A histidine on one helix, able both to pack against side chains and to form hydrogen bonds, marks this site on a bacterial YCII-related domain-containing protein. The binder is a nanobody. All structures and binding outcomes here are computed, and none has been measured.

Target: MPFMVLAYDGKDAEAPVRRQGARPAHFARVAPEAESGRLLIGGPLTDADGRMIGSMMVLDLPDEAAVHAWLADDPYVRQEVWKDISILPFQVAPLKYRPLSTG

Starting nanobody: EVQLVESGGGLVQAGGSLRLSCAASGFTFSISAMTWYRQAPGKEREWVAAISYSGDTTYADSVKGRFTISRDNSKNTVYLQMNSLKPEDTAVYYCNVFLKTKKHKFRRYWGQGTQVTVSS

The predicted pose of the binder on its target:
Amino acid sequence: MPFMVLAYDGKDAEAPVRRQGARPAHFARVAPEAESGRLLIGGPLTDADGRMIGSMMVLDLPDEAAVHAWLADDPYVRQEVWKDISILPFQVAPLKYRPLSTG
Amino acid sequence: EVQLVESGGGLVQAGGSLRLSCAASGFTFSISAMTWYRQAPGKEREWVAAISYSGDTTYADSVKGRFTISRDNSKNTVYLQMNSLKPEDTAVYYCNVFLKTKKHKFRRYWGQGTQVTVSS
Repeated sequence: MPFMVLAYDGKDAEAPVRRQGARPAHFARVAPEAESGRLLIGGPLTDADGRMIGSMMVLDLPDEAAVHAWLADDPYVRQEVWKDISILPFQVAPLKYRPLSTG
Repeated sequence: EVQLVESGGGLVQAGGSLRLSCAASGFTFSISAMTWYRQAPGKEREWVAAISYSGDTTYADSVKGRFTISRDNSKNTVYLQMNSLKPEDTAVYYCNVFLKTKKHKFRRYWGQGTQVTVSS
């Protein structure tokens, strides 16, 4: 069951430093989740200047409680990168999506 | 109103032990994950340990093997048993919970903290 997670970083001056410090652990954690299909898509949100200000992801998990447990173990939650988190049920429209270029 | 009240801090010599408690109210404790953080002077707050609603525990590498998190759902209380304390463990320790506040919104709630000071 897909869930959309919208997460914004803190507004304080140290917020970019916290994200940078946690990012290697976050990537190491979410990479196998993308391989397994539990993470369907995700990435940083950026402002007009290209600075990272948050994250969006779509998780395929049984229910909202599973999403909450999954997020609680994420380095961006543990290290307080994400300060404001929304979790909404999501449905993938039945369309033929092309693969995204990720680099 | 969500309230988290830490206690059990104090001054202890290196190698000693302390047991911290966090009394919780204003939410359904038995289905909530509970977390300990700490903040040393001049440093960012850091994650220490967490316990899921089902009792599964995780620890920061710096405390693994020395600290034990536990919970008592009948008392709405989470504990942190700290053994083999080091001067590096000197910090204010905070209890934390991550809760649904409104439809689709989740936020952290913090206690006011309890001071732990480990002398050489």

Numbering runs sequentially along each chain rather than following an antibody scheme. Mutations are always in the nanobody, and each variant is made from, and compared with, the current lead.

At the start, the nanobody's CDR3 loop pairs with the target strand carrying I85 and I87 and reaches the helix bearing that histidine, H68. Its framework meets target R78 and E80.

## Variant 1

In CDR3, K100 forms a salt bridge with target E64, F106 packs against target E64, H68 and I87, and R107 has no steady contact. What follows from K to R at position 100, F to I at position 106 and R to K at position 107?

Prediction: The ranking is essentially unchanged, and the starting design remains the lead. R100 keeps the bridge, while I106 meets target H68, I85 and I87. Preserving charge and hydrophobicity may explain the tolerance.

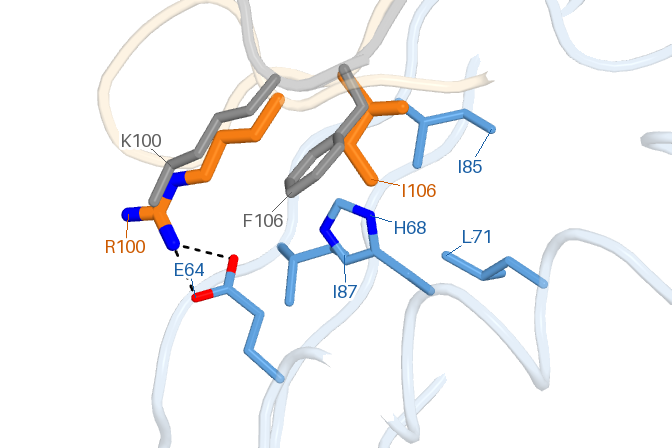
F to I at 106 and K to R at 100 near target E64, H68, I85 and I87, with old side chains gray, new ones orange and target residues blue. These views use one predicted model apiece and draw its polar contacts as dashes; the discussion ignores those that don't recur across predictions.

## Variant 2

T58 in CDR2 hydrogen-bonds to target R78, and F98 in CDR3 rests on target H68 and I85. How do T to E at position 58 and F to S at position 98 fare?

Prediction: Predicted binding is far weaker, and both are dropped. No reliable pose emerges. Losing the ring may matter, but the two effects cannot be separated.

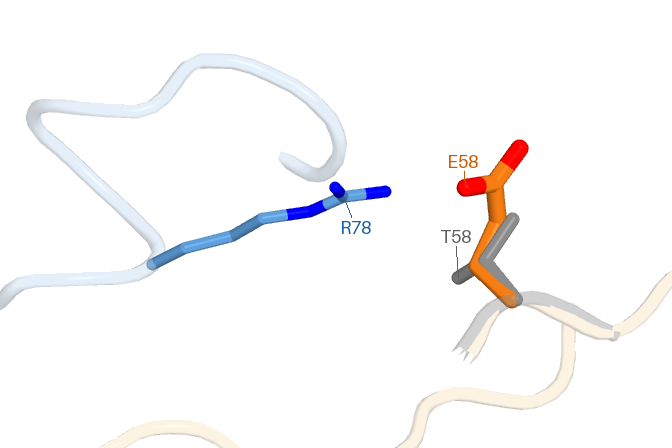
T to E at 58 beside target R78, laid onto the earlier design's pose.

## Variant 3

H104 in CDR3 bonds to the backbone of target I87 and lies against L88. What if H to I at position 104 accompanies T to E at position 58, the partner of target R78?

Prediction: This variant ranks far worse and is set aside, again without a trustworthy pose. Glutamate might seem to suit an arginine, yet both variants carrying E58 fare badly, although neither isolates it.

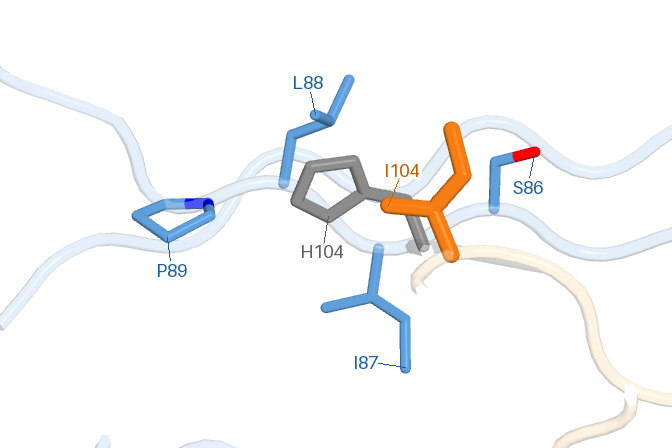
H to I at 104 near target S86, I87, L88 and P89.

## Variant 4

S32 in CDR1 has no steady contact. R108 in CDR3 bonds to the backbone of target V77 and W82 and leans on V77 and E80. What comes of S to V at position 32 and R to I at position 108?

Prediction: The predicted effect is large and positive, making this the current lead. I108 packs among target V77, W82 and I85 and pairs its backbone with K83, while V32 makes no steady contact. The pose shifts: nanobody W47 and T58 leave target R78, R45 engages it, and Y37 bonds to the backbone of target A72. A hydrophobic side chain probably suits this nonpolar patch, though the mutations are not tested apart.

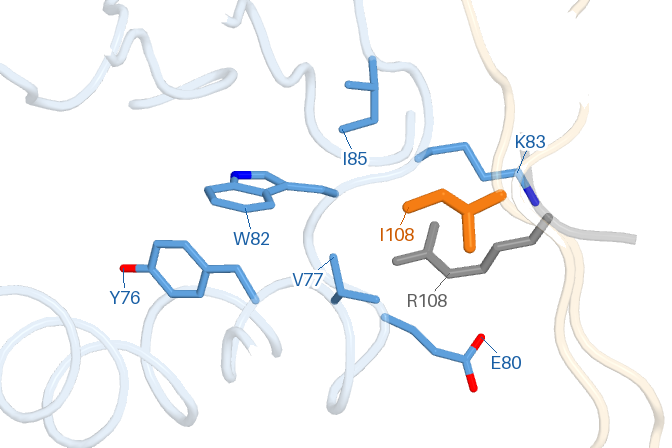
R to I at 108 among target V77, E80, W82, K83 and I85.

## Variant 5

H104 holds target I87 and L88, and I108 occupies the target's V77, W82 and I85 patch. How does the lead respond to H to I at position 104 and I to Q at position 108?

Prediction: It scores far below the current lead, which stays. I104 keeps the backbone pairing but loses histidine's additional hydrogen bond. Q108 only grazes target V77 and E80, and the framework slips back toward its starting contacts. Vacating the patch is a likely cost.

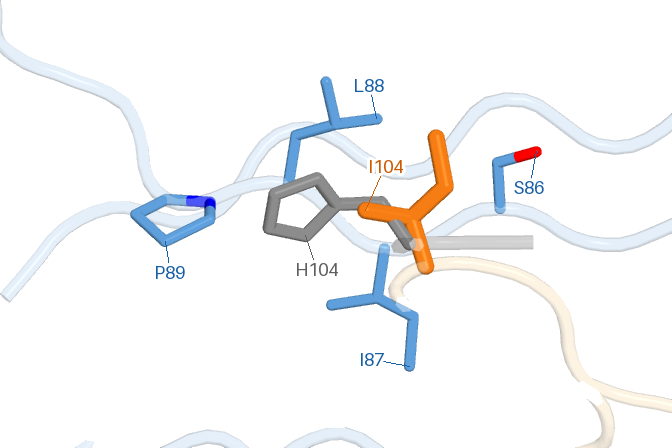
H to I at 104 against target S86, I87 and L88.

## Variant 6

F98 now packs on target H68, L71 and V77, while neighboring CDR3 residue K105 brushes target I85 and S86. What do F to L at position 98 and K to V at position 105 do?

Prediction: The pair is predicted to impair binding greatly and is discarded. L98 hardly reaches target H68, V105 stays marginal, and nanobody R107 loses its packing on target K83. Reduced coverage of the helix may contribute.

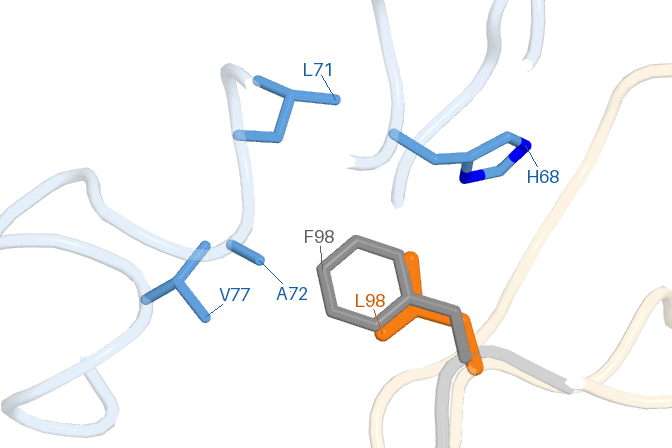
F to L at 98 facing target H68, L71, A72 and V77.

## Variant 7

F98 covers target H68, L71 and V77, and I108 contacts target V77, W82 and I85. Where do F to S at position 98 and I to L at position 108 leave the design?

Prediction: It ranks worse, so neither is kept. S98 scarcely meets target H68, and L108 retains V77 and I85 but misses W82. Thinner packing is the probable reason.

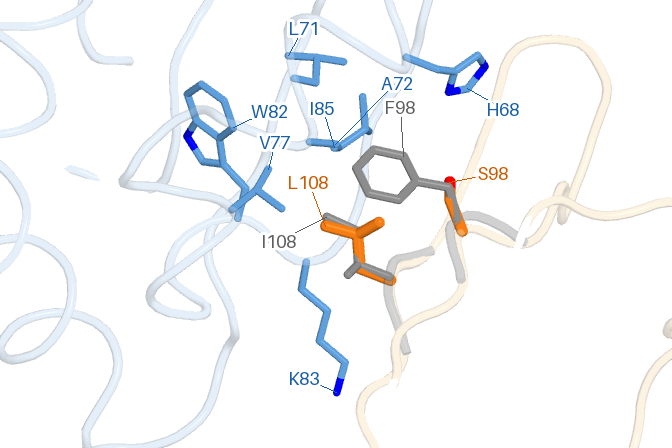
I to L at 108 and F to S at 98 near target H68, V77, W82 and I85.

## Variant 8

F98 and F106 flank target H68, and I108 sits by target W82. What happens with F to P at position 98, F to G at position 106 and I to Y at position 108?

Prediction: Predicted binding is much weaker, and the lead is retained. The pose is too uncertain to read. Removing two rings while altering backbone flexibility could disrupt CDR3, and tyrosine might crowd the patch.

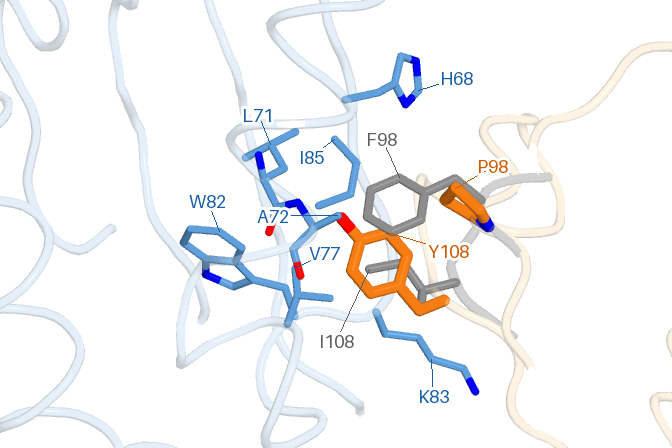
I to Y at 108 and F to P at 98 near target H68, V77 and W82, laid onto the earlier design's pose.

## Variant 9

In the lead's pose, neither K100 nor T101 in CDR3 steadily touches the target. What is the effect of K to R at position 100 and T to L at position 101?

Prediction: The variant scores above the current lead and replaces it. R100 forms a salt bridge with target E64, L101 makes no steady contact, and nanobody I108 adds a bond to target K83. Arginine's reach may help now that lysine no longer bridges, as it still did in variant 1, but L101 could also contribute.

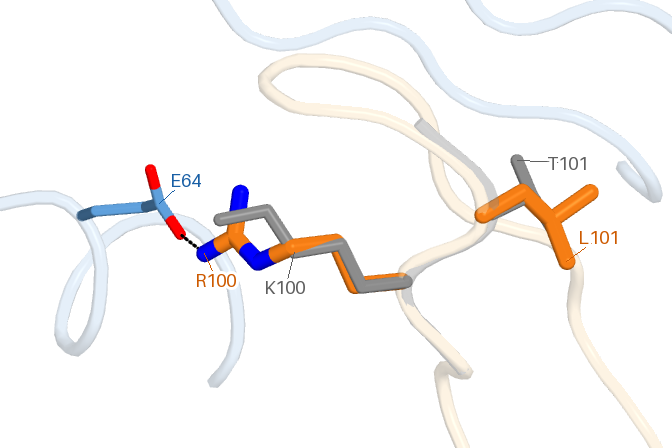
K to R at 100 and T to L at 101, with target E64.

## Variant 10

A33 in CDR1 lacks a steady contact, while F98 spans target H68, L71 and V77. How do A to L at position 33 and F to L at position 98 compare?

Prediction: The predicted effect is neutral, and the lead stands. Nanobody V32, L33 and L98 all meet target H68, but position 98 loses L71 and V77. New CDR1 packing may offset the missing ring.

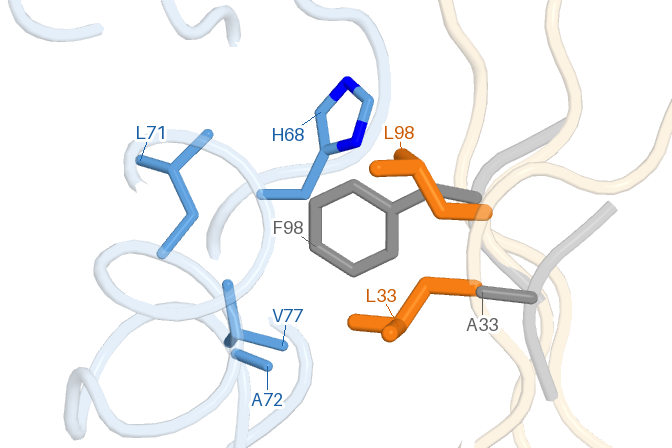
F to L at 98 and A to L at 33 near target H68, L71, A72 and V77.

## Variant 11

F29, A33 and M34 in CDR1 all lack steady target contacts. What results from F to S at position 29, A to L at position 33 and M to T at position 34?

Prediction: Predicted binding is stronger, and all three enter the current lead. L33 and V32 pack on target H68, F98 extends to target A72, and K105 bonds to target S86. Enclosing the histidine while keeping F98 plausibly helps. S29 and T34 make no steady contact, so their share is unclear.

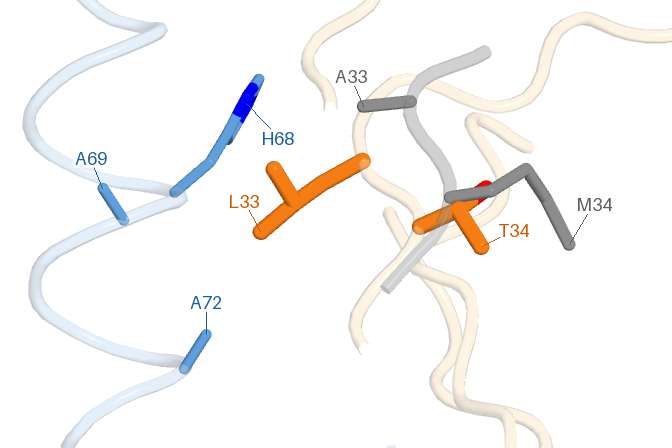
A to L at 33 and M to T at 34 near target H68, A69 and A72.

## Variant 12

V32 touches target H68, L101 has no steady partner, and F106 packs on target I85 and I87. What about V to Y at position 32, L to T at position 101 and F to Y at position 106?

Prediction: The predicted effect is negative, and none is adopted. Y32 still meets target H68, and T101 remains unpaired. Y106 hydrogen-bonds to target E64 while R100 loses its bridge there, suggesting competition for the same carboxylate.

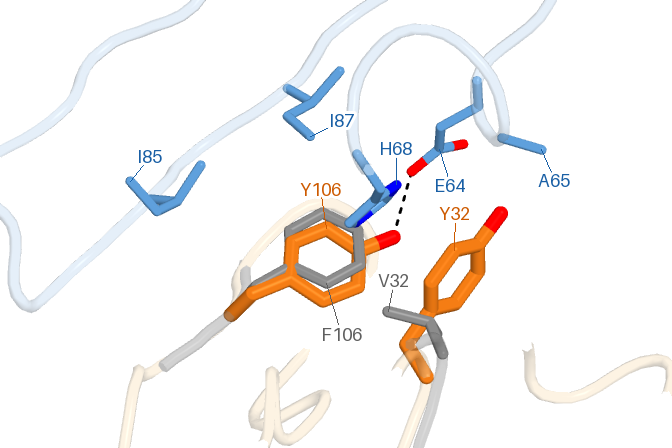
F to Y at 106 and V to Y at 32 near target E64, H68, I85 and I87.

## Variant 13

F98 lies along the target's H68 helix, R100 bridges to target E64, and F106 covers target I85 and I87. How do F to N at position 98, R to H at position 100 and F to N at position 106 rank?

Prediction: Far worse, leaving the lead in place. N98 hydrogen-bonds to target H68, H100 loses E64, and N106 keeps only backbone pairing. One new bond seems too little to repay the lost packing and salt bridge.

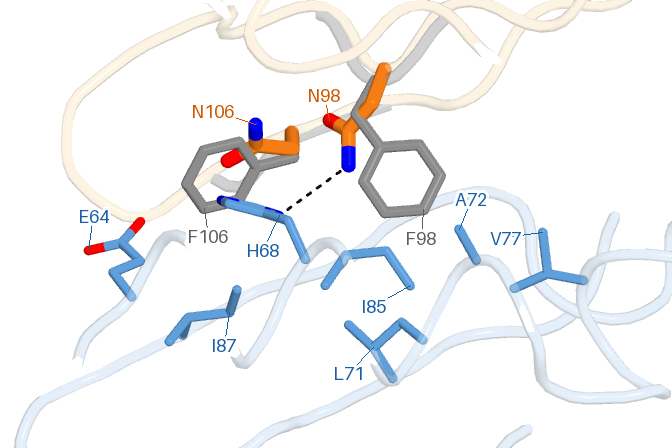
F to N at both 106 and 98 near target E64, H68, I85 and I87.

## Variant 14

T35 in CDR1 skims target A72, and F106 rests on target I85 and I87. What do T to P at position 35 and F to L at position 106 bring?

Prediction: The variant scores level with the current lead and is not kept. P35 and Y37 pack on target A72, perhaps compensating as L106 retains only its backbone bond to target I85.

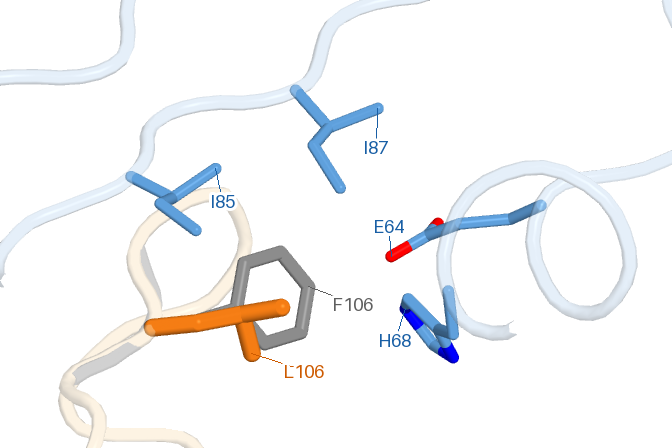
F to L at 106 near target E64, H68, I85 and I87.

## Variant 15

I108 packs against target V77, W82, K83 and I85, while Y109 in CDR3 only brushes K83. What follows from I to L at position 108 and Y to E at position 109?

Prediction: Predicted binding is about the same, so the lead continues. L108 keeps target V77, I85 and the bonds to K83 but loses W82. E109 gains a salt bridge with K83, which may balance that loss.

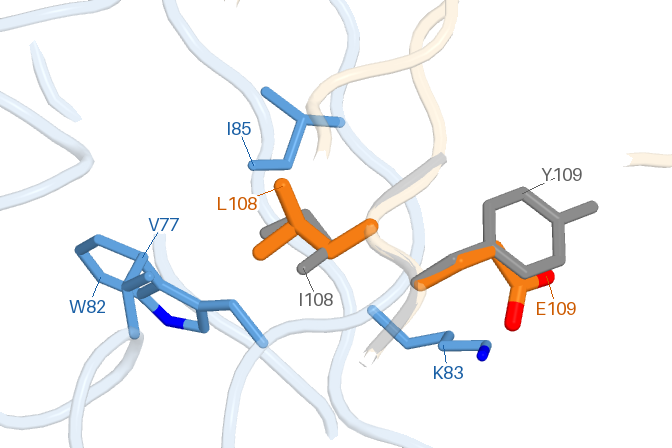
I to L at 108 and Y to E at 109 near target V77, W82, K83 and I85.

## Variant 16

F98 contacts target H68, L71, A72 and V77, and H104 meets target I87 and L88. How do F to Q at position 98 and H to E at position 104 fare?

Prediction: The ranking hardly moves, and neither is carried forward. Q98 both packs on and hydrogen-bonds to target H68, apparently substituting for the ring's broader coverage. E104 preserves backbone pairing with I87 and packing on L88.

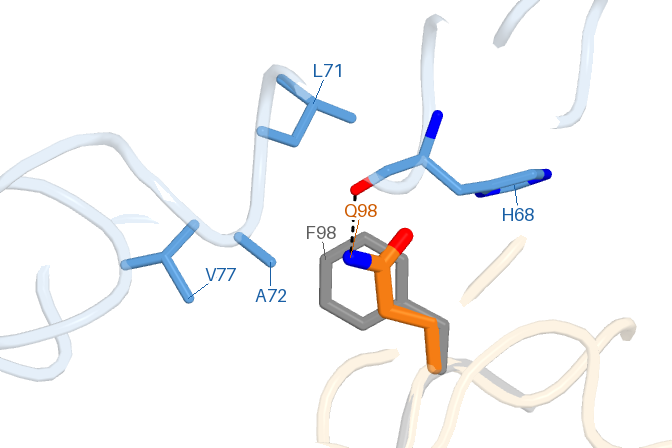
F to Q at 98 facing target H68, L71, A72 and V77.

## Variant 17

L33 packs on target H68, and F106 on target I85 and I87. What happens with L to D at position 33 and F to D at position 106?

Prediction: These mutations are predicted to impair binding severely and are rejected. Both aspartates contact target H68, but D106 gives up hydrophobic packing and approaches negatively charged E64. Repulsion and the cost of burying charge are likely reasons.

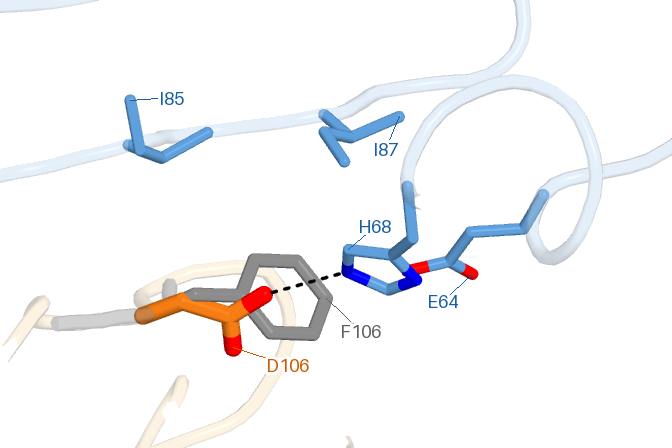
F to D at 106 near target E64, H68, I85 and I87.

## What this target wants

The best design is variant 11, which also carries the mutations of variants 4 and 9. It ranks far better than the start, with a confidently predicted interface.

Final nanobody: EVQLVESGGGLVQAGGSLRLSCAASGFTSSIVLTTWYRQAPGKEREWVAAISYSGDTTYADSVKGRFTISRDNSKNTVYLQMNSLKPEDTAVYYCNVFLRLKKHKFRIYWGQGTQVTVSS

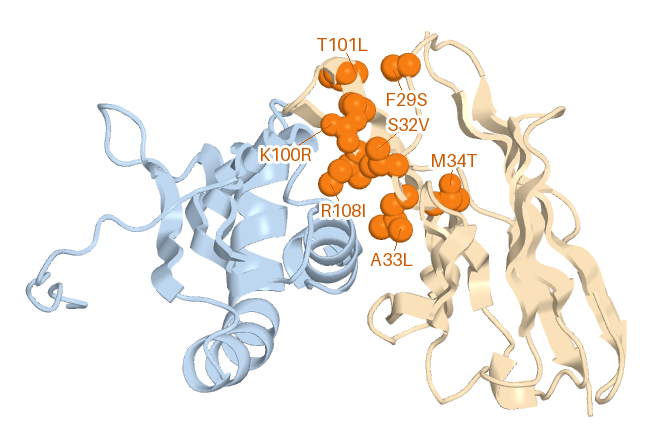
The final complex, with the target pale blue, the nanobody pale orange and side chains that differ from the start as orange spheres.

The predictions favor a CDR3 whose backbone at positions 104, 106 and 108 pairs with target I87, I85 and K83. Position 108 suits an aliphatic side chain against target V77, W82 and I85, with isoleucine reaching all three. Position 106 suits phenylalanine, with isoleucine or leucine tolerated in combination.

Around target H68, they favor nonpolar residues at nanobody positions 32 and 33 and phenylalanine at 98, where glutamine may also serve. Arginine at 100 complements target E64, while framework Y37, R45 and W110 hold the region around target R78 and E80.

Mutations to avoid, although all are seen only in combination, include serine, proline or asparagine at 98, glycine, asparagine or aspartate at 106, glutamine or tyrosine at 108, isoleucine at 104 and glutamate at 58.